# Swapping side chains on a minibinder for a DUF1330 protein

The target is a bacterial DUF1330 domain-containing protein: MSDPTMYLIVNSTMIPGKMEQMQNYASQVTPLLLKGGGEMIARYGVVEQMNGEGGPKAIAVMKFPSGQAIKEALSTDEFKALSVLRDEAFSRVDQMICSAL

The starting design is a 77-residue minibinder: SEAEEVIERSRRLFEQAPRDPRVRGVYSDILLLVPFYRLELEESGEGERRATTAQFVRAGRPFLAELAEAVAAAKAQ

Predicted structure:
């Protein structure tokens, strides 16, 4: 029995002054996610937070063939090794496996 | 400006192979950079805006190189 299509949704906020570090991270993580079967579906910049506090400044939606594909991509040693670069560039990175409702 | 040129050149490159997964991936990463750049400009004083723009251009150049490479590879297929 195969898993349904699932989505990796990423909420992020970059640390001010870290655009070069963000580039260094993204150039390495994006190929890994593509290799894992991911496809970039949408990316949104948060223009204004209408209520609440502490929301992200960017949202990405990547489509994967299954939830297992997402778990495997995020569990590789290569992906885990990038956490240091991630933390240098971002104050917030929430990575969530989601289903379409 | 140099920042506008980075943004415009990336769009033109993207349009050459917009369905290629690598091209889409790199272009989306460039698009991620733009809202963070704009936020930093809004928070910068007048004397800091030049430095903020220079940082955006420095981050954008490697992305442009990656995008150009992805587009060339996509067109060779």
């Amino acid at each position: 029995m195969s898993d349904p299509t699932m989505y990796l949704i990423v909420n992020s906020t970059m640390i001010p002054g870290k655009m070069e570090q963000m580039q260094n991270y993204a150039s390495q993580v994006t190929p890994l996610l593509l290799k894992g079967g991911g496809e970039m579906i949408a990316r949104y910049g948060v223009v204004e937070q209408m209520n609440g506090e502490g929301g992200p400044k960017a949202i990405a939606v990547m489509k994967f063939p299954s939830g297992q594909a997402i778990k495997e991509a995020l569990s590789t040693d290569e992906f885990k090794a990038l956490s240091v670069l991630r933390d240098e560039a971002f104050s917030r990175v929430d990575q969530m496996i989601c289903s379409a409702l | 400006s140099e920042a506008e040129e980075v943004i415009e050149r990336s769009r033109r490159l993207f349009e050459q192979a917009p369905r290629d997964p690598r091209v889409r991936g790199v272009y989306s990463d460039i698009l991620l950079l733009v809202p963070f750049y704009r936020l930093e400009l809004e928070e910068s004083g007048e004397g800091e805006r030049r430095a903020t723009t220079a940082q955006f251009v420095r981050a954008g150049r490697p992305f442009l190189a990656e995008l150009a490479e992805a587009v060339a590879a996509a067109k060779a297929q």

The binder's second and third helices lie against a target helix bearing Met19, Glu20, Met22, Gln23, Ala26, Ser27 and Thr30. The site extends to the loop around Gly17 and to strands carrying Met40 and Arg43.

Every structure here is modeled, and every verdict on binding is computed rather than measured. Each variant is built from the best design so far and compared with it.

## F63P+E66D

What do proline and a shorter acid do in the third helix?

Prediction: The variant scores far below the start. Binder Phe63 had covered target Met22, Gln23 and Ala26, while Glu66 rested on Ser27. Now the binder cannot be placed reliably. Proline removes the ring and may distort the helix, though neither swap is tested alone.

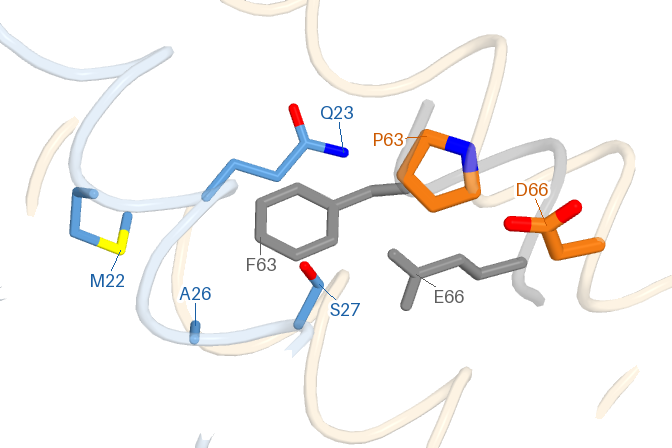
F63P+E66D near target Met22, Gln23, Ala26 and Ser27, with old side chains gray, new ones orange and target residues blue. These views use one predicted model apiece and draw its polar contacts as dashes; only those that persist from model to model count as bonds in the text.

## S28I+D29E

How do larger neighbors fare in the second helix?

Prediction: Predicted affinity decreases sharply. Binder Ser28 had touched target Met40 and made a backbone hydrogen bond with Arg43. Asp29 had hydrogen-bonded to Thr30 and formed a salt bridge with Arg43. Ile28 only grazes Arg43, and Glu29 only grazes Ser27, suggesting that this polar network has little spare room.

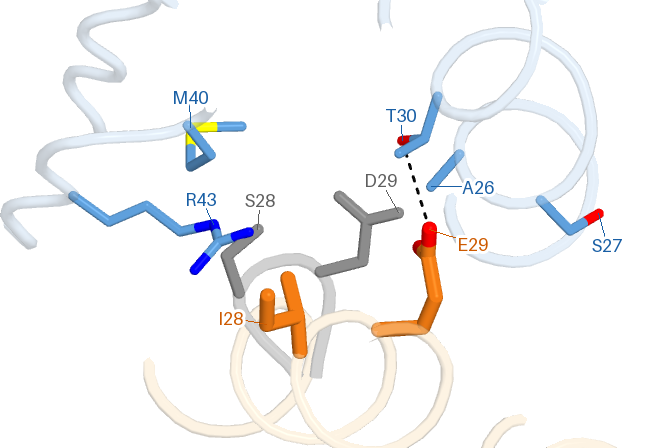
S28I+D29E beside target Thr30, Met40 and Arg43.

## E66Q

Does the charge at binder position 66 matter?

Prediction: The swap is predicted to be harmless, with no gain. Gln66 only brushes target Ser27, where glutamate had packed, so the charge appears dispensable. Glu66 stays.

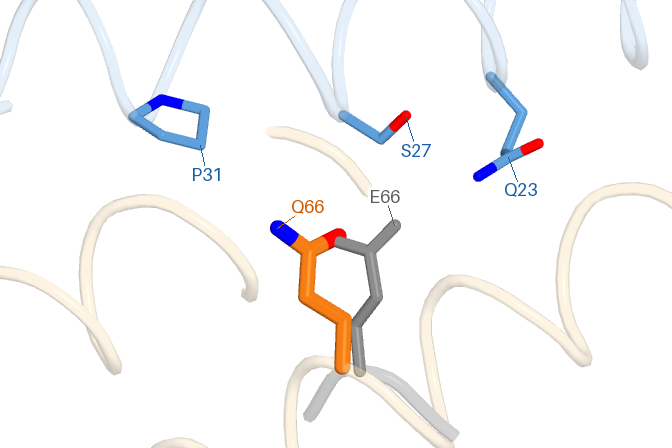
E66Q near target Gln23 and Ser27.

## R58M

What if a third-helix arginine becomes methionine?

Prediction: This is expected to hurt. Binder Arg58 had formed a salt bridge with target Glu20, whereas neutral Met58 makes no lasting contact. The lost charge pairing is the likely cost.

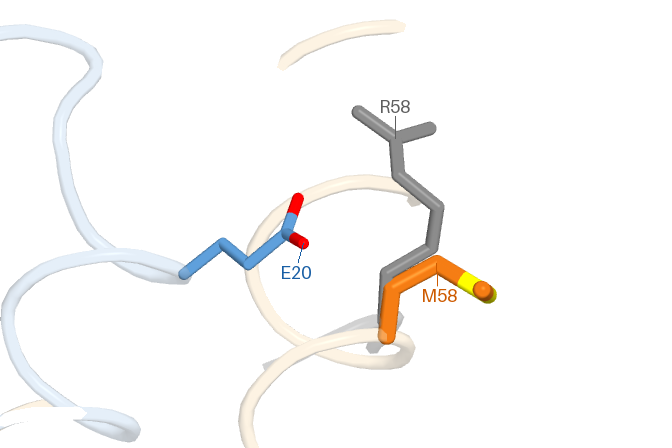
R58M opposite target Glu20.

## Y37E+Q55M

What happens when one helix gains an acid and the other a methionine?

Prediction: The pair is predicted to impair binding severely. Binder Tyr37 had leaned on target Met19, and Gln55 had hydrogen-bonded to the backbone of Gly17, Lys18 and Met19. Methionine's side chain cannot replace those bonds, but the variant has no dependable pose from which to judge either swap.

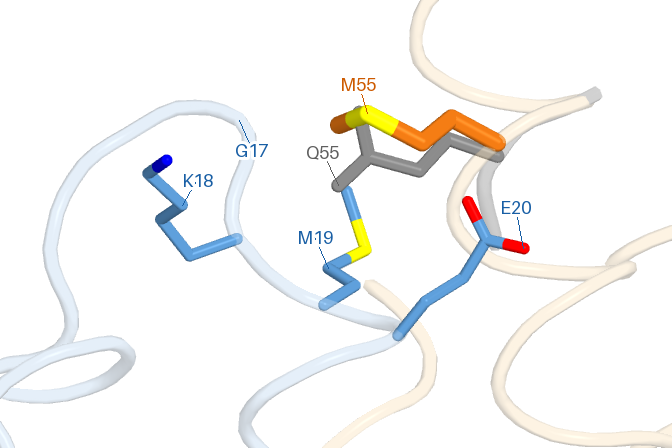
Q55M by target Gly17, Lys18 and Met19, with the variant laid onto the earlier design's pose.

## L32F

How does an aromatic ring do at binder position 32?

Prediction: It scores below leucine. Phe32 keeps leucine's contacts with target Met22 and Arg43 and adds Ala58 and Ala60. The broader contact does not explain the decline.

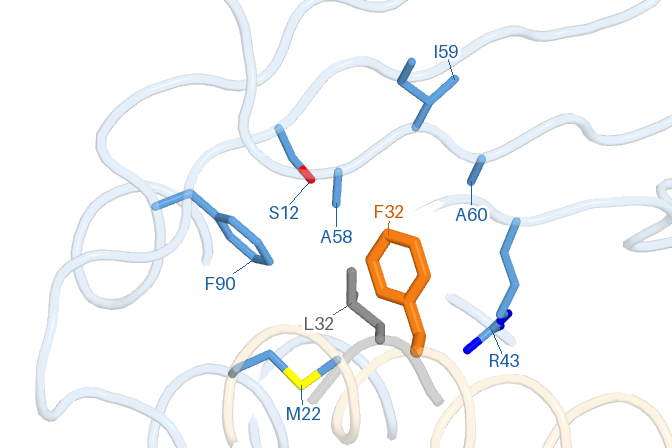
L32F among target Met22, Arg43, Ala58 and Ala60.

## T52V+E66Q

What if two third-helix residues change while keeping their shapes?

Prediction: Predicted affinity holds about level. Binder Val52, like threonine before it, hardly reaches target Met19, and Gln66 again just skims Ser27. Both positions look peripheral, and neither swap is kept.

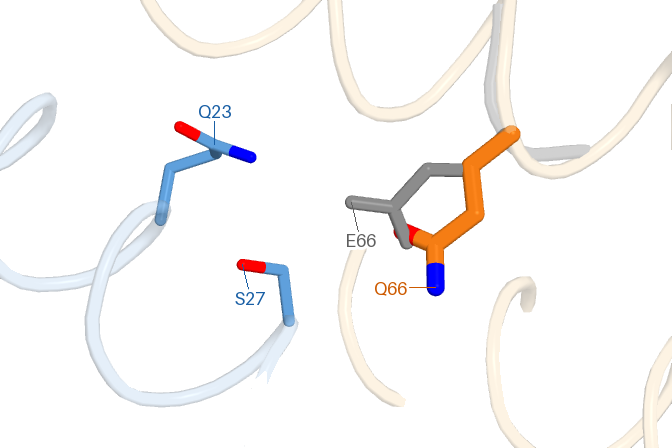
E66Q alongside target Gln23 and Ser27.

## D29E+F63Y

What comes of lengthening an acid and adding a hydroxyl to a ring?

Prediction: The variant is predicted to be very harmful. Its pose is uncertain, so neither binder Asp29's bonds to target Thr30 and Arg43 nor Phe63's packing can be traced in their replacements. Both variants with Glu29 fare badly, hinting that length matters, but each carries another swap.

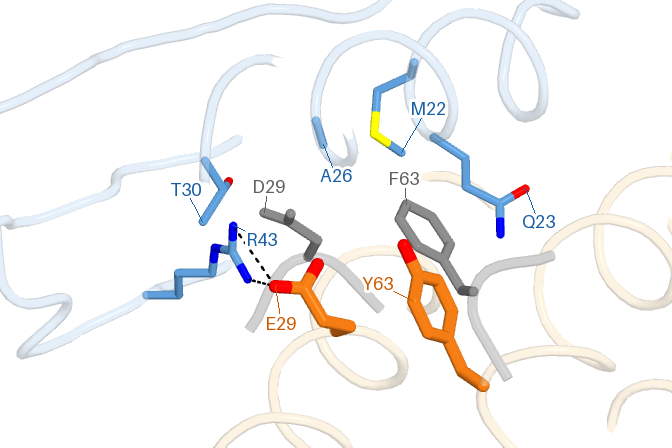
D29E+F63Y near target Met22, Ala26, Thr30 and Arg43.

## L33A

What does trimming a second-helix leucine do?

Prediction: Predicted affinity drops steeply. Binder Leu33 had nestled against target Met19, while Ala33 scarcely touches Met22. Binder Phe63 also loses Met22, so the missing hydrophobic bulk probably unsettles the surrounding packing.

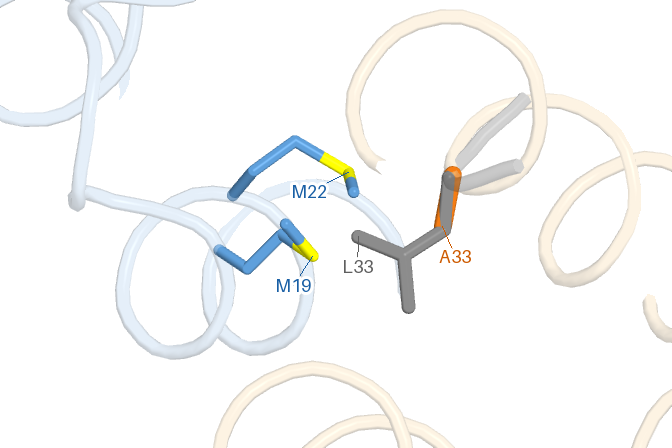
L33A beside target Met19 and Met22.

## L33E+L39F

What if two leucines become an acid and an aromatic?

Prediction: This is expected to hurt badly. Binder Glu33 meets target Met22 instead of Met19, while Phe39 keeps leucine's contact with Lys57. Given L33A, position 33 is the likelier cause, since a carboxylate is a poor partner for methionines.

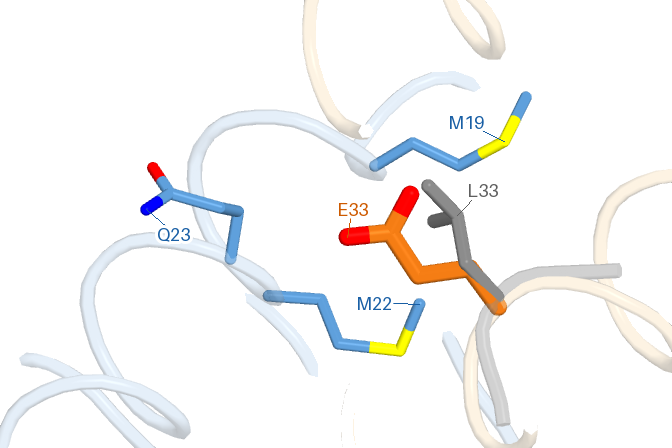
L33E near target Met19, Met22 and Gln23.

## S28A+F63L

How do two smaller side chains fare?

Prediction: The variant scores far below the best design so far, still the start. Binder Ala28 keeps target Met40 but loses the hydrogen bond with Arg43. Leu63 retains only Gln23, giving up Met22 and Ala26. Either loss could matter.

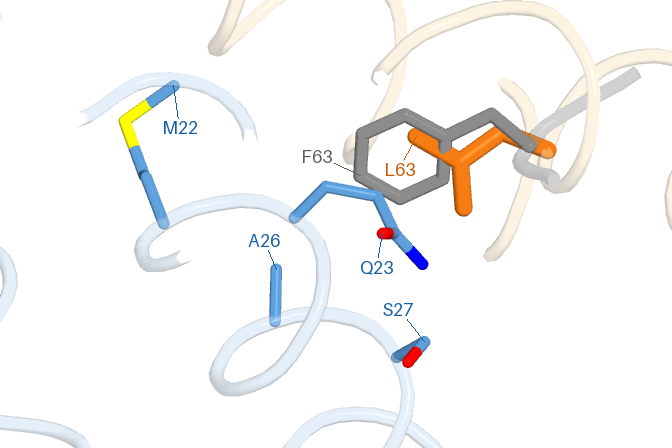
F63L facing target Met22, Gln23 and Ala26.

## P21R

What does arginine do near the start of the second helix?

Prediction: The swap is predicted to improve binding. Binder Pro21 had hardly touched target Leu34. Arg21 hydrogen-bonds to the backbone of Leu34 and Gly38, a job suited to its long reach and donor-rich tip. P21R is carried forward.

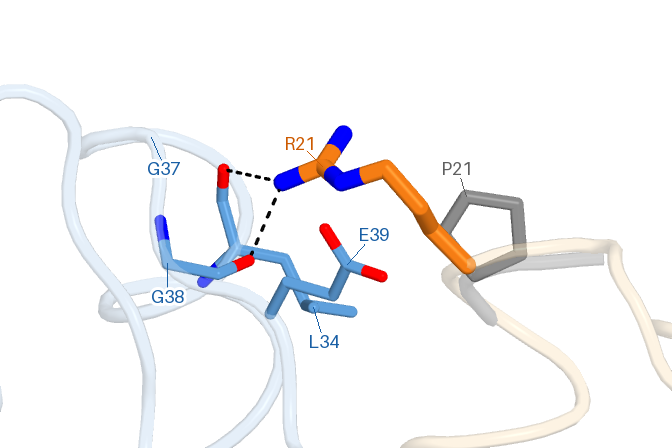
P21R beside target Leu34 and Gly38.

## R21H+F63M

What about histidine at binder position 21 and methionine at 63?

Prediction: Predicted affinity decreases. The shorter His21 loses arginine's backbone bonds and only brushes target Leu34 and Glu39. Met63, like leucine earlier, holds Gln23 but not Met22 or Ala26. Both swaps may contribute.

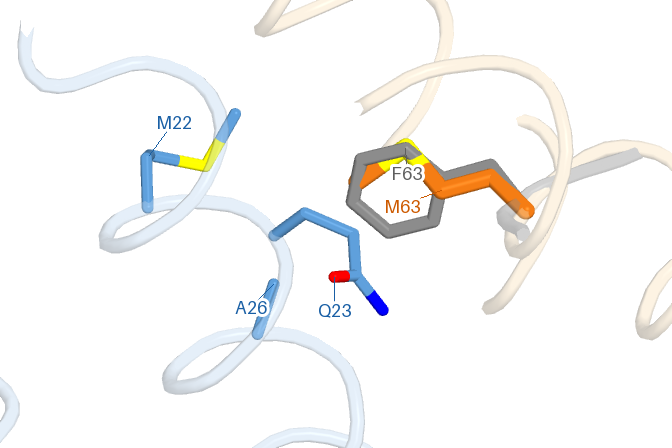
F63M against target Met22, Gln23 and Ala26.

## Q55E

What if a third-helix amide becomes an acid?

Prediction: Little change is expected. Binder Glu55 loses the hydrogen bond to target Gly17 but keeps those to the backbone of Lys18 and Met19. Accepting hydrogen bonds, which both side chains can do, may be the main job here. Gln55 stays.

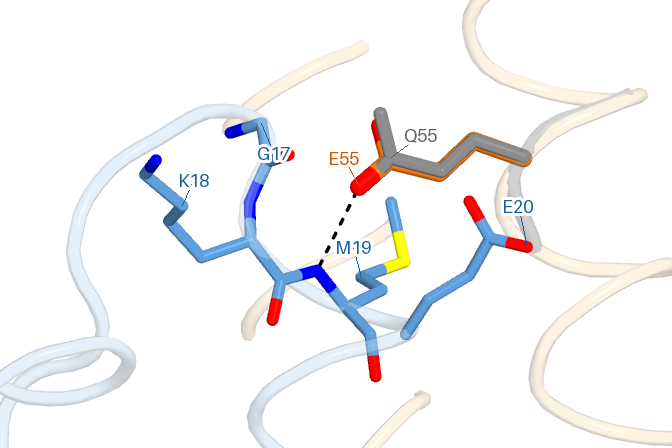
Q55E at target Gly17, Lys18 and Met19.

## G25A+L32E

How does the second helix take an added methyl and an added charge?

Prediction: The pair is predicted to be helpful. Binder Gly25 had only grazed target Thr30, whereas Ala25 packs against Leu34. Glu32 keeps leucine's contacts with Met22 and Arg43, reaches Ala58, and adds a hydrogen bond to Ser12 and a salt bridge with Arg43. Charge pairing may supply what Phe32 could not, although the credit cannot be divided. Both swaps are kept.

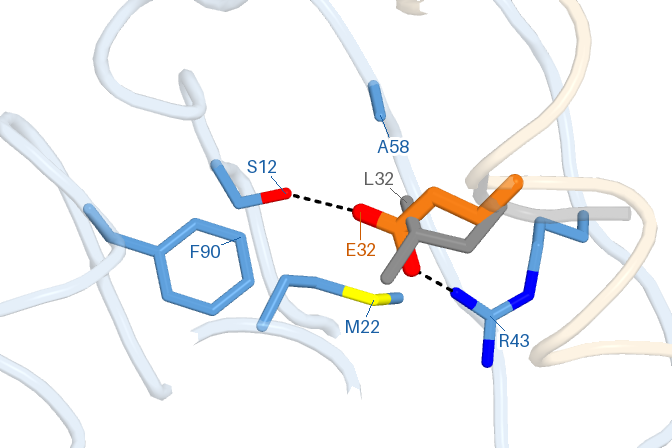
L32E among target Ser12, Met22, Arg43 and Ala58.

## D29S+A59G

What happens when a residue shrinks in each helix?

Prediction: The variant scores far below the best design so far. Binder Asp29 had bonded to target Thr30 and Arg43, and Ala59 had sat against Met19 and Glu20. Serine may be too short and glycine may loosen the helix, but no trustworthy pose emerges to check this.

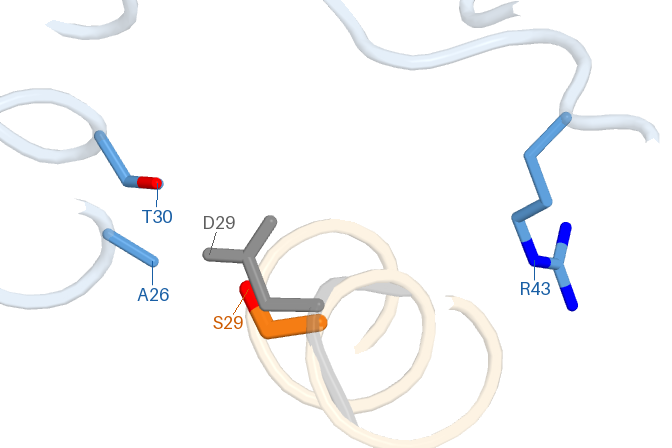
D29S near target Ala26, Thr30 and Arg43.

## A25F+D29N

What do a large ring and a neutral amide do one turn apart?

Prediction: Predicted affinity increases. Where binder Ala25 touched only target Leu34, Phe25 spreads across Thr30, Leu33, Leu34, Met40 and Met62, a largely hydrophobic patch that suits a ring. Asn29 gives up aspartate's salt bridge but hydrogen-bonds to Thr30 and Arg43. Binder Glu32 may already satisfy that arginine's charge. The swaps are carried forward together.

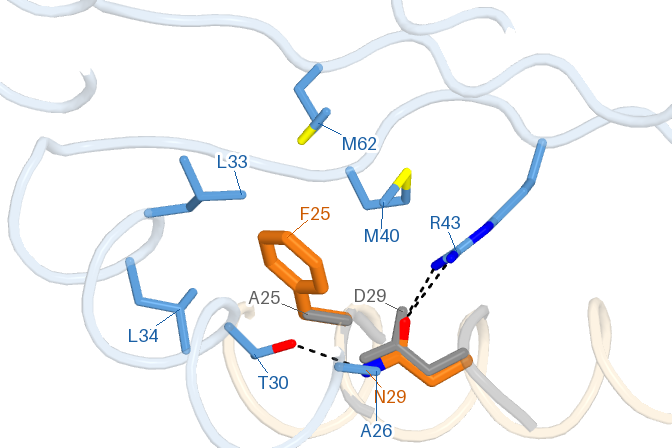
A25F+D29N against target Thr30, Leu33, Leu34, Met40, Arg43 and Met62.

## P62K

Does replacing a third-helix proline with lysine matter?

Prediction: The swap is predicted to be neutral. Binder Lys62 lies on target Gln23 just as proline did, and its charge finds no partner. Pro62 stays.

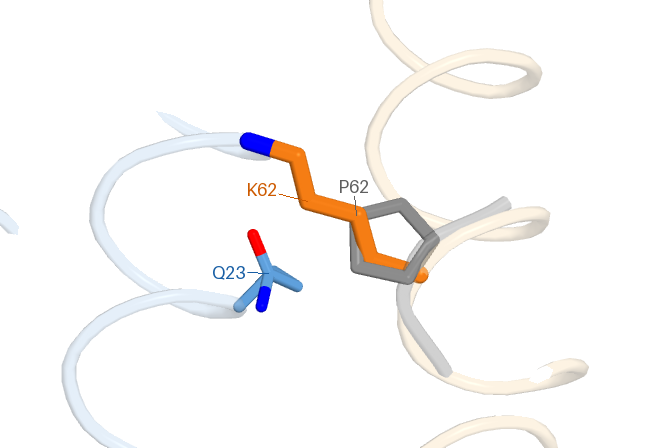
P62K next to target Gln23.

## F25A+Y37A

What if two aromatic residues become alanine?

Prediction: This is expected to hurt. Binder Ala25 keeps only target Leu34 from the patch that phenylalanine covered. Ala37 packs against Met19, which Tyr37 by this stage barely reached. That points to the loss of Phe25, without isolating it.

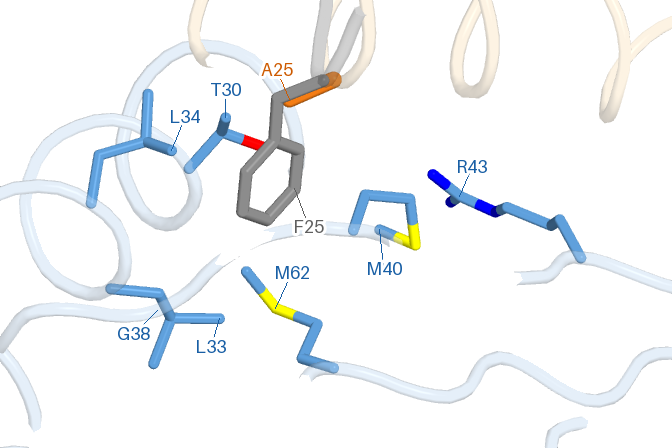
F25A by target Thr30, Leu33, Leu34, Met40 and Met62.

## What this target wants

The best design overall carries P21R+G25F+D29N+L32E. It scores far above the start, and its interface is modeled with confidence.

Its sequence is: SEAEEVIERSRRLFEQAPRDRRVRFVYSNILELVPFYRLELEESGEGERRATTAQFVRAGRPFLAELAEAVAAAKAQ

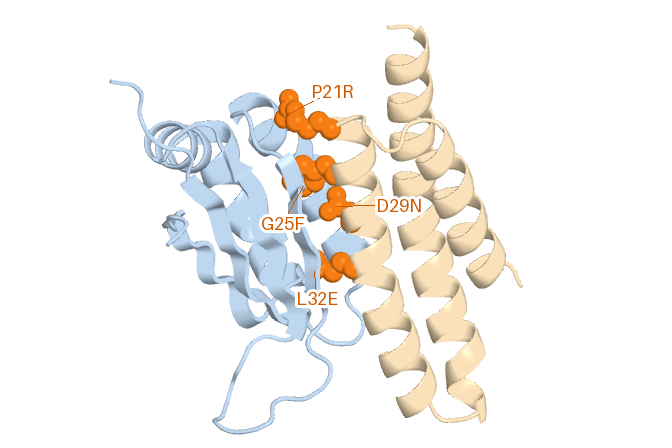
The final complex, with the target pale blue, the binder pale orange and side chains that differ from the start as orange spheres.

The predictions favor hydrophobic cover in three places: binder Leu33 on target Met19, Phe63 across Met22, Gln23 and Ala26, and Phe25 on the patch around Leu34 and Met40. Support for Leu33 is the most direct, because both phenylalanines are only tested alongside other swaps.

They also favor well-matched polar partners. Binder Arg21 reaches the target backbone at Leu34 and Gly38, Arg58 pairs with Glu20, and glutamine or glutamate at 55 bonds to the backbone around Met19. Target Arg43 is met by small, polar Ser28, compact Asn29 and acidic Glu32. Binder positions 52, 62 and 66 tolerate the swaps tried.

The predictions argue against shrinking binder Leu33, making position 32 aromatic or removing the charge at 58. On evidence from paired swaps, they also discourage an acid at 33, glutamate or serine at 29, and replacing Phe25 or Phe63.